Designing a minibinder for a putative phosphinothricin N-acetyltransferase

How can a small protein hold on to a surface where oily side chains lie among charges of both signs? This site, on a putative phosphinothricin N-acetyltransferase from Pseudomonadota, combines a strand bearing isoleucines, an arginine and a histidine with nearby acidic side chains and charged helices. Covering nonpolar groups is generally favorable, but any polar group that loses its water in the process needs a new partner.

The target sequence is: MASNAIIRHAHRGDAEAVAAIWNPQIRDTVFTFDHHEYPVEEVARMIDARETAGLVWLVAEEDGAVTGFATYAPFRDGEGYARTMEHTIFLDPEAAGDGLGELLMDALVNEGRARGVHSLIACVTGENEVGLKFHRDQGFEVVGSISEAGRKSGRWMDLRILQRRL

The starting binder, 89 residues long, meets it with two helices: FREAVLKQLRKFARHFKEAEELHEEKMARAKAELAEAKASGGGSGDGKERIRQIEALIPQIEIDYEFYKKLLQPQLEAFLKRAEEAARQ

Predicted structure:
């Protein structure tokens, strides 16, 4: 069997586990242009705020451990953007490659569609070839590229913008 | 692998139970906050806005719980289908 993970809604008690997956990506990779790691309490407030706003935050749990998360928020402020969401998805690197990313993305897409989301936007940094392939395999199309949109580790990198309409 | 199937079923049961308990906790908290807000601040502009925010929250808590059950149920069904197929092999 592929993965025994169960995809569930996140709650604020998951914040430590989410930060433990997210912050190494911020610190150690160029797969996000974020520079500041999230304190656990800030992640907890973010989970609560998105829940209150009717937005989705999912975690994958296997044997009591959170091994990945996916969430979305409005791509831009404004009433006209209210059904266009940008998502974030990260996996524990040790859990990647067993279909977990597909499970998380499918669940996010299914619930987002049922909640009235029209479009998901993925913003993939230019050196993240694994992330680009993953999103294309998940039905996203490249809709644009912004040259030298972000800077990290002393260099400029493009931002690839992908879209999946729900 | 009968024990592995039972272990996974217990995990699903735990997640359904936790979803219900979290829903009940959030609803009780929202209703208590509404009662407090009405008792202390209903005559001011800021107080009226707080009441409206809490009143909007209550139906959202119900909607989230319905979506949570819809998230868990198909995963349980898919697991049961795979386990049945494995048992026939």
């Amino acid at each position: 069997m592929a993965s025994n993970a169960i995809i569930r809604h996140a709650h604020r008690g998951d914040a430590e586990a989410v930060a433990a997956i997210w912050n190494p990506q911020i610190r150690d990779t160029v797969f996000t242009f974020d520079h500041h790691e999230y304190p656990v309490e800030e992640v907890a407030r973010m989970i609560d705020a998105r829940e209150t706003a009717g937005l989705v935050w999912l975690v994958a749990e296997e044997d009591g451990a959170v091994t990945g998360f996916a969430t979305y928020a409005p791509f831009r402020d404004g009433e006209g953007y209210a059904r266009t969401m940008e998502h974030t998805i990260f996996l524990d690197p040790e859990a990647a490659g067993d279909g977990l990313g597909e499970l998380l993305m499918d669940a996010l897409v299914n619930e987002g569609r049922a909640r009235g989301v029209h479009s998901l936007i993925a913003c993939v940094t230019g050196e993240n070839e694994v992330g680009l392939k993953f999103h294309r395999d998940q039905g996203f199309e490249v809709v644009g590229s912004i040259s030298e949109a972000g800077r990290k580790s002393g260099r400029w990198m493009d931002l690839r913008i992908l879209q999946r309409r729900l | 692998f009968r024990e592995a199937v039972l272990k996974q079923l217990r995990k699903f049961a735990r997640h359904f139970k936790e979803a219900e308990e979290l829903h009940e906790e959030k609803m009780a908290r929202a209703k208590a906050e509404l009662a407090e807000a009405k008792a202390s601040g209903g005559g001011s502009g800021d107080g009226k806005e707080r009441i409206r925010q809490i009143e909007a929250l209550i139906p959202q808590i119900e909607i989230d719980y319905e979506f949570y059950k819809k998230l868990l149920q198909p995963q349980l069904e898919a697991f049961l289908k795979r386990a049945e197929e494995a048992a026939r092999q």

All structures and binding effects described here are inferred by computation, not measured. Each variant is made from, and compared with, the current lead, which at first is the starting binder.

1. Are R82V and A83Y together predicted to weaken binding? Yes, they are. Both positions lie late in the binder's second helix, and neither makes a lasting contact with the target before or after the change. Farther away, binder K26 stops resting against target E51. The local contacts do not explain the loss, and neither change can be singled out, so both are dropped.

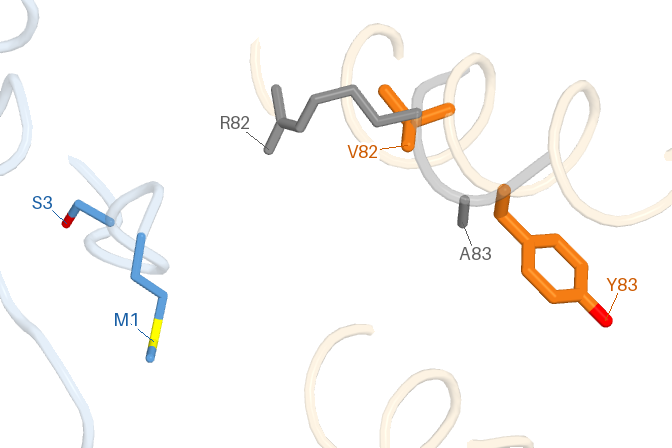
R82V and A83Y are shown near target M1 and S3, with old side chains in gray, new ones in orange and target residues in blue. These views use one predicted model apiece and draw its polar contacts as dashes; the description keeps to bonds found in a majority of the models.

2. Gain, loss or no change in predicted binding from F67E? A loss. In the current lead, the ring of F67 on the second helix lies against target E111, A114 and R115. Glutamate keeps only the contact with E111, and binder K26 also loses its packing against target E51. An acidic group is probably a poor substitute for a broad ring that covers alanine and the carbon stems of two charged side chains. F67 stays.

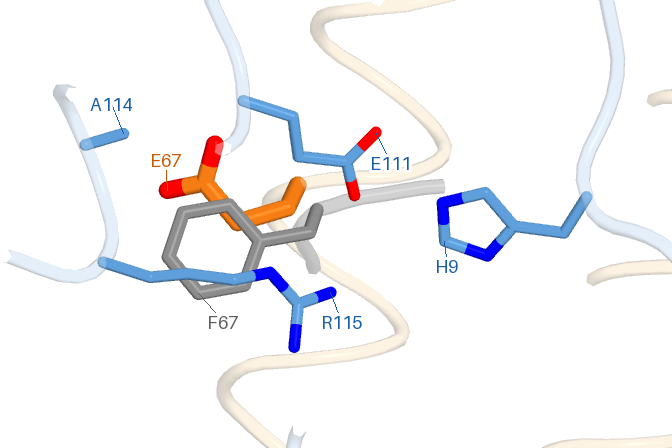
F67E is shown with target H9, E111, A114 and R115.

3. What is the expected affinity change for the D64E variant? A decrease. D64, on the binder's second helix, forms a salt bridge with target R115 while sitting near the like charge of target E51. Glutamate keeps the bridge and is no longer close to E51, but packing is lost between binder K26 and target E51 and between binder Y68 and target R8. The extra carbon may shift the fit of neighboring residues, and the change is not kept.

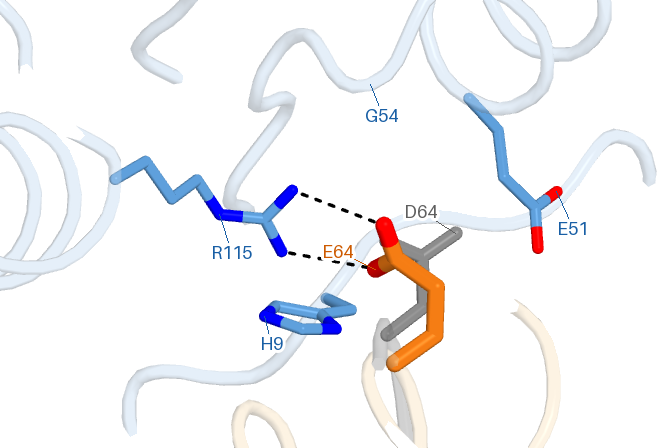
D64E is shown among target H9, E51, G54 and R115.

4. Do H15K and Y68L make this a weaker binder in the prediction? Yes, much weaker. In the current lead, H15 on the first helix rests on target I6, and Y68 on the second lies against target R8 and H9. The variant cannot be placed reliably on the target, so its contacts are unknown. Disturbing both helices at once may be the trouble, though the share of each change is unclear. Neither is carried forward.

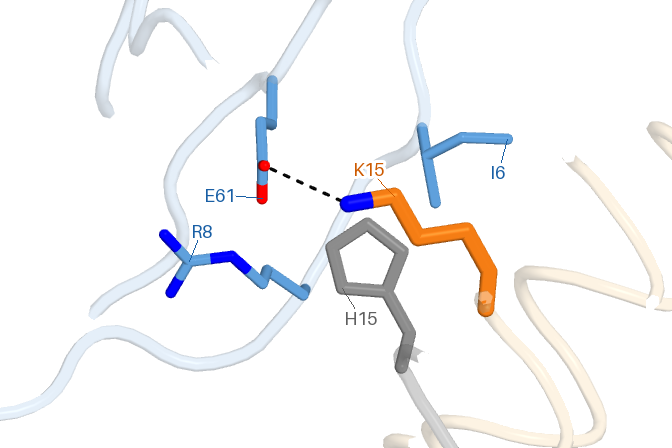
H15K is shown beside target I6, R8 and E61.

5. Does F67T bring a computed gain, a loss or no change? A large loss. Threonine only grazes target E111, A114 and R115, the patch that phenylalanine covers. Binder K26 also stops packing against target E51, and binder D64 is no longer near that residue. A short, branched side chain seems unable to fill the space between the helices of the two proteins, and the current lead stands.

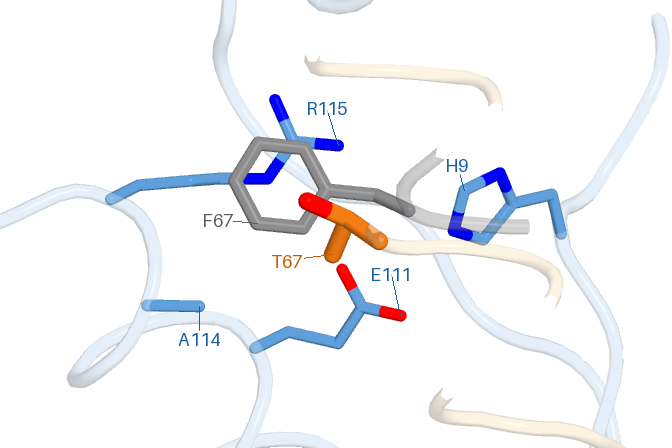
F67T is shown facing target H9, E111, A114 and R115.

6. How is affinity expected to respond to F67A? It falls sharply. Alanine retains just a glancing contact with target E111. Binder D64 again loses its closeness to target E51, but any relief of repulsion evidently fails to compensate. Since alanine is nonpolar and favors helices, the three replacements together suggest that this position depends on the size and flat face of the ring. F67 is retained.

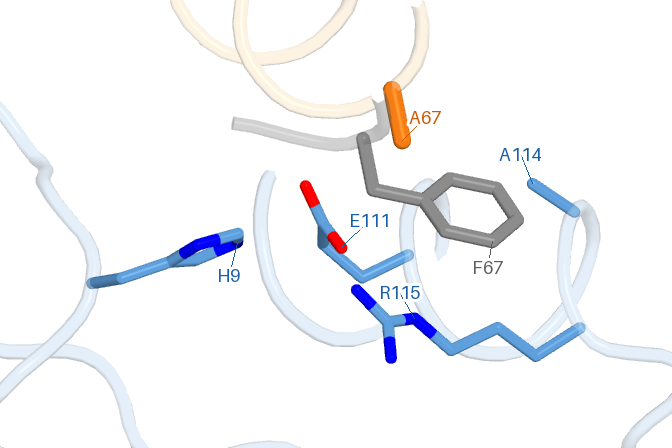
F67A is shown against target H9, E111, A114 and R115.

7. Does I63L weaken the modelled binding? No, it is about the same. Neither isoleucine nor leucine at this second-helix position has a steady partner on the target, which may be why exchanging the two isomers matters little. Elsewhere, binder Q60 gains a hydrogen bond to the backbone of target T52, while binder K26 loses its packing on target E51. With no clear advantage, the change is not adopted.

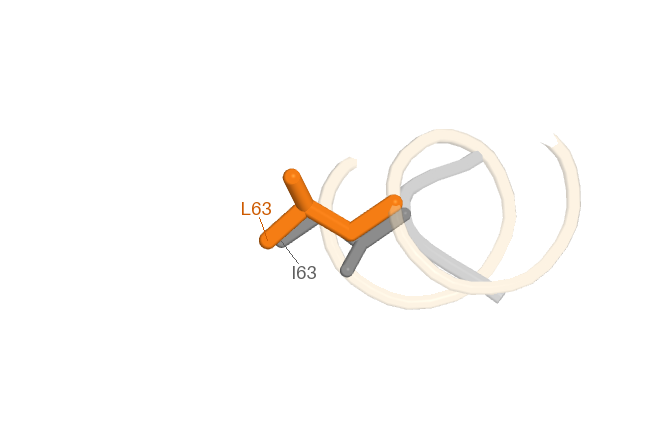
I63L is shown with no target residue close enough to be drawn.

8. Gain, loss or no change in the prediction for F12N with R14A? A heavy loss. On the current lead's first helix, F12 covers target I6 and R14 forms a salt bridge with target E61. The variant has no dependable bound arrangement. Asparagine offers little nonpolar surface and alanine has no charge, so either change could plausibly do harm, but this pair does not separate them. Both are discarded.

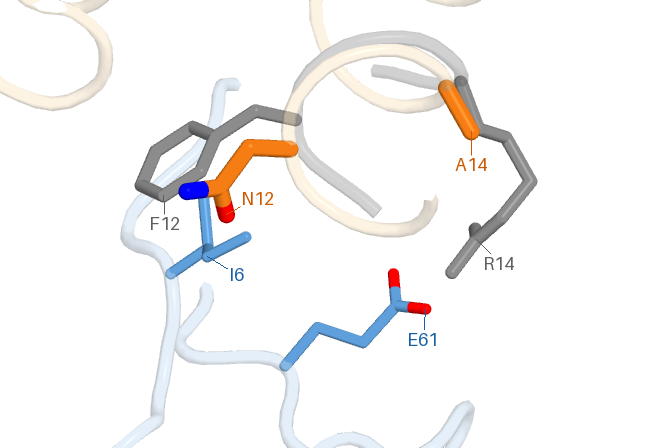
F12N and R14A are shown near target I6 and E61, with the variant laid onto the current lead's pose.

9. What happens to the expected affinity with D64N and Q75R? It drops steeply. In the current lead, D64 pairs with target R115, while Q75, farther along the second helix, lies against target I7 and hydrogen-bonds to its backbone. The variant's position on the target is too uncertain to read new contacts. A long, charged arginine may be unable to reproduce the close backbone pairing of glutamine, although neither change is tested alone. The current lead is unchanged.

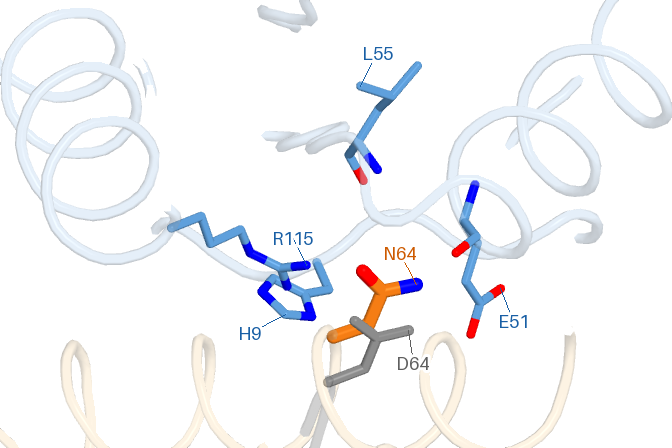
D64N is shown with target H9, E51, L55 and R115, with the variant superimposed on the current lead's pose.

10. Is R14P predicted to make binding weaker? Yes, far weaker. The change removes the binder arginine that pairs with target E61, and no convincing complex emerges. Proline also lacks the backbone hydrogen that a helix uses for its own bonding, so it may distort the first helix beside the interface residues K11, F12 and H15. Lost charge and altered shape cannot be told apart here. R14 stays.

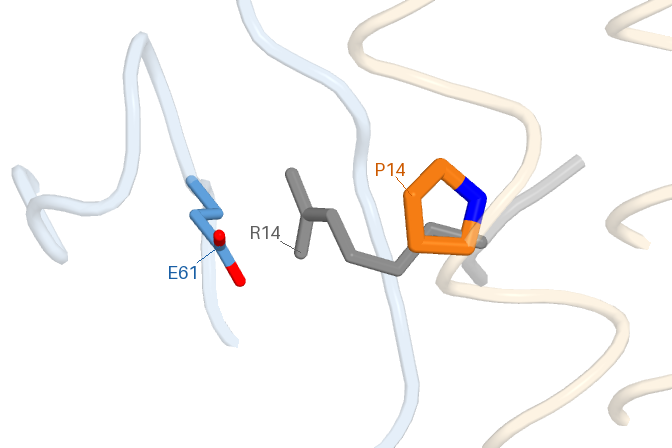
R14P is shown near target E61, with the variant placed in the current lead's pose.

11. Do K7R and Q75V give a modelled gain, a loss or no change? A large loss. K7, on the binder's first helix, only brushes target D63, whereas binder Q75 both packs against target I7 and bonds to its backbone. The variant has no trustworthy placement. Valine's side chain cannot make that hydrogen bond, and the poor showing of both variants that replace Q75 suggests that it matters, though each carries a second change. The pair is rejected.

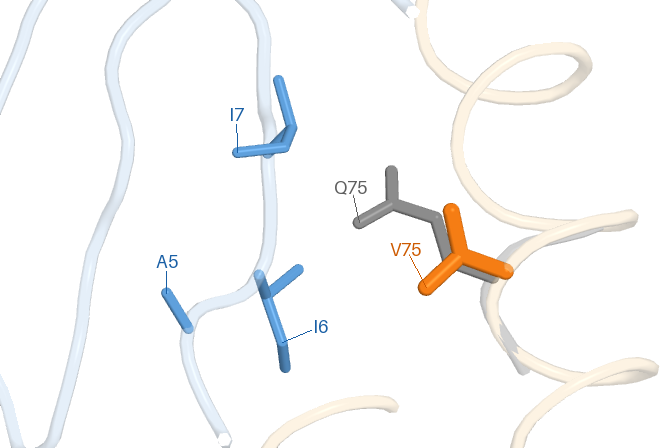
Q75V is shown along target A5, I6 and I7, with the variant overlaid on the current lead's pose.

12. What is the expected affinity change for H15N with K26R? A large decrease. These first-helix positions serve different parts of the site: H15 touches target I6, and K26 lies along target E51 and forms a salt bridge with it. How the variant would sit is unresolved. Asparagine may be too polar for the isoleucine, or arginine may fit differently despite keeping the charge. Neither change is retained.

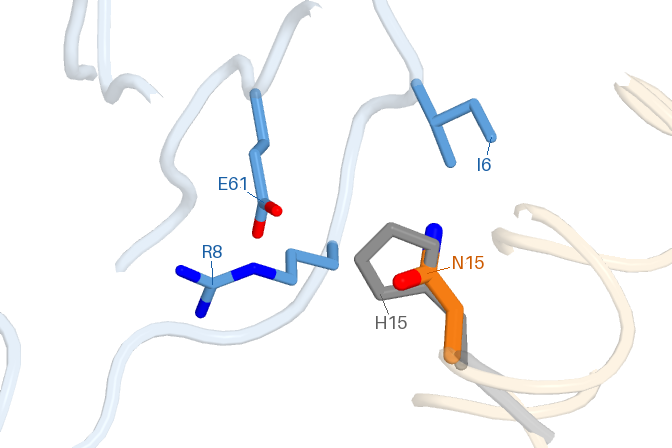
H15N is shown with target I6, R8 and E61, with the variant laid onto the current lead's pose.

13. Does R82I weaken the computed binding? Yes, severely. Binder R82 has no persistent target contact, yet replacing it leaves the complex without a reliable arrangement. The contacts offer no explanation. Both variants with a branched, nonpolar residue here fare worse, which might reflect an effect on the binder's own helix. R82 remains.

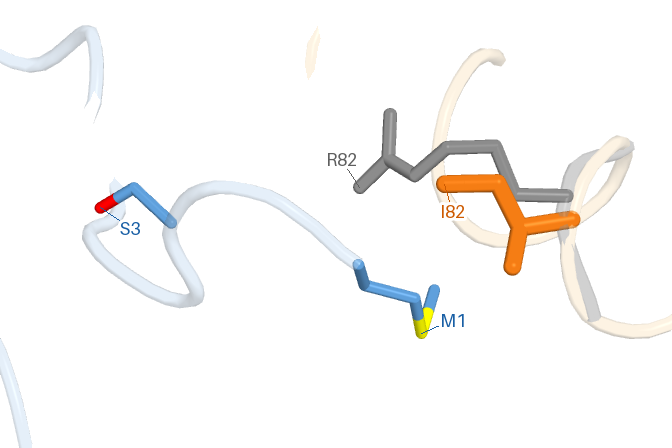
R82I is shown near target M1 and S3, with the variant set in the current lead's pose.

14. Gain, loss or no change in predicted affinity from F12I? A loss. Isoleucine at this first-helix position still rests against target I6, as phenylalanine does, so no lost partner accounts for the result. The larger, flatter ring may simply cover I6 better, in which case being nonpolar is not enough here. F12 is kept.

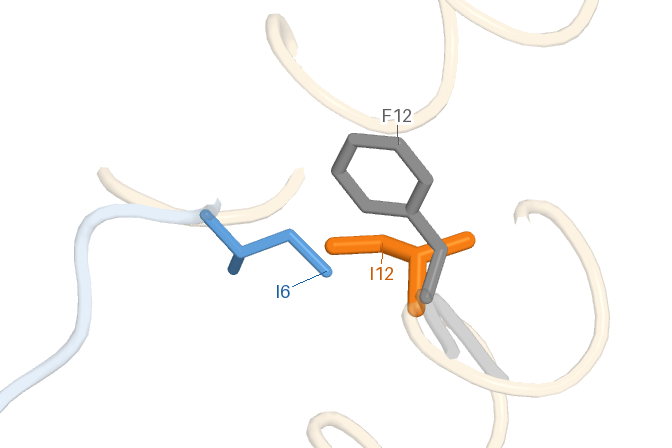
F12I is shown next to target I6.

15. How is affinity expected to move with H15V? It increases. Histidine at this first-helix position packs against target I6 alone, while valine contacts both I6 and R8. A compact nonpolar side chain probably suits the surface formed by the isoleucine and the carbon stem of the arginine. That reading also fits the losses with polar lysine and asparagine here, although those come with other changes. The H15V variant becomes the current lead.

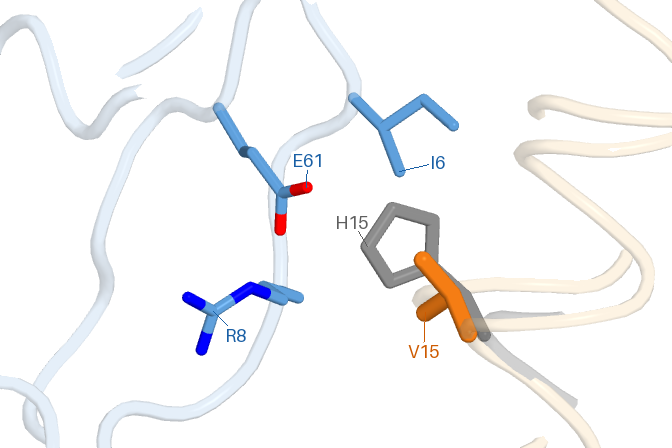
H15V is shown among target I6, R8 and E61.

16. Are K11E and L57F predicted to weaken the current lead's binding? Yes. K11 on the first helix lies against target D63 and forms a salt bridge with it; glutamate gives this up and brings a negative charge near target E61. On the second helix, L57 skims target T52, while phenylalanine finds no steady contact. Binder F67 also loses its packing against target E111. Charge reversal beside two acids is a plausible cause, but it is not isolated. Both changes are dropped.

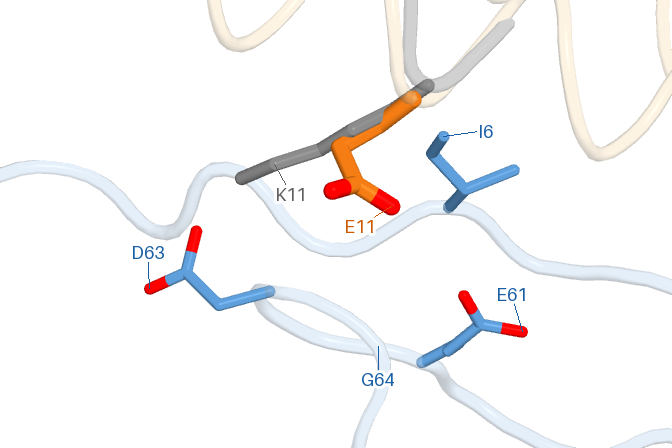
K11E is shown with target I6, E61, D63 and G64.

17. Is the computed result of Q8F with F79L a gain, a loss or no change? A large loss. Q8 on the first helix touches target N4 and hydrogen-bonds to its backbone. Phenylalanine packs against target N4 and I6 but cannot make that bond. On the second helix, F79 rests on target M1, a contact that leucine does not keep. The added packing apparently fails to repay one or both losses, and the current lead stands.

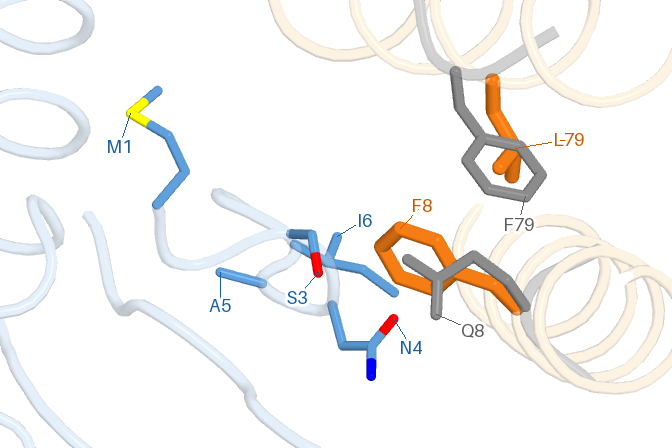
Q8F and F79L are shown with target M1, S3, N4, A5 and I6.

18. What is the expected affinity change for D64N with Y68E? An increase. Binder N64 trades the salt bridge with target R115 for a hydrogen bond, and it bonds to the backbone of target E51 where aspartate sets two negative charges close together. Binder E68 gives up tyrosine's packing on target R8, stays against target H9 and adds a hydrogen bond to the H9 backbone. Better polar pairing along the second helix probably explains the gain, but the credit belongs to the pair. D64N also appears in the much poorer variant with Q75R, so it is no guarantee of improvement. Both changes are carried forward.

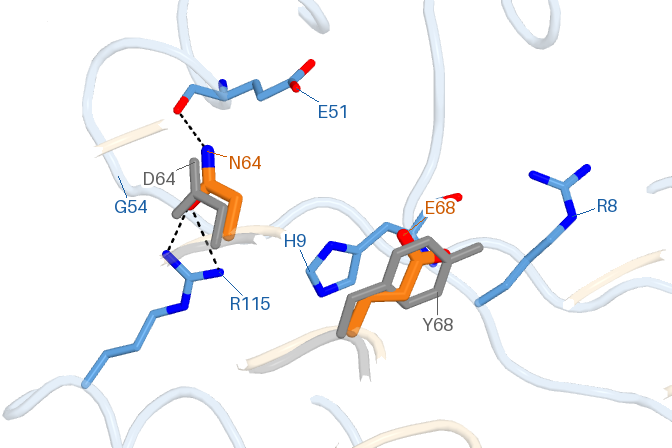
D64N and Y68E are shown with target R8, H9, E51, G54 and R115.

The best design overall carries H15V, D64N and Y68E. It is predicted to bind far better than the starting binder, and its interface is modelled with confidence.

Its sequence is: FREAVLKQLRKFARVFKEAEELHEEKMARAKAELAEAKASGGGSGDGKERIRQIEALIPQIEINYEFEKKLLQPQLEAFLKRAEEAARQ

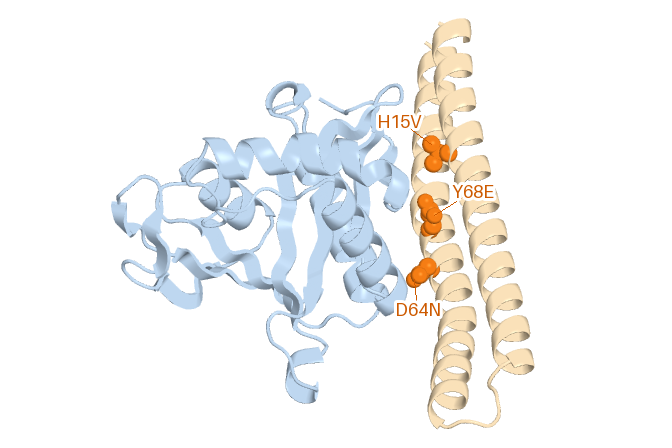
The whole final complex is shown with the target in pale blue, the binder in pale orange and the side chains from H15V, D64N and Y68E as orange spheres.

What, then, does this target want from a binder? The predictions favor nonpolar cover along the target strand from I6 to R8, supplied by an aromatic F12, a compact V15 and the leucines L71 and L72, with binder L22 resting on target H11 nearby. They also favor a broad ring at binder position 67, spanning target E111, A114 and R115.

Around that packing, the favored design uses polar side chains to reach the target's backbone: binder Q8 to target N4, Q75 to I7, E68 to H9 and N64 to E51. The neutral amide at 64 also bonds to target R115, and it is supported only in combination with E68. Positive side chains meet the target's acids, with binder K11, R14 and K26 paired to target D63, E61 and E51, respectively. Much of the evidence for these polar positions comes from double changes, so their individual worth is less certain.

The predictions argue against small or acidic residues at binder position 67, isoleucine at 12, proline at 14 and glutamate at 64. More tentatively, they disfavor lysine or asparagine at 15, a negative charge at 11 and giving up the glutamines at 8 and 75. They also favor leaving R82 in place, even though it has no steady partner on the target.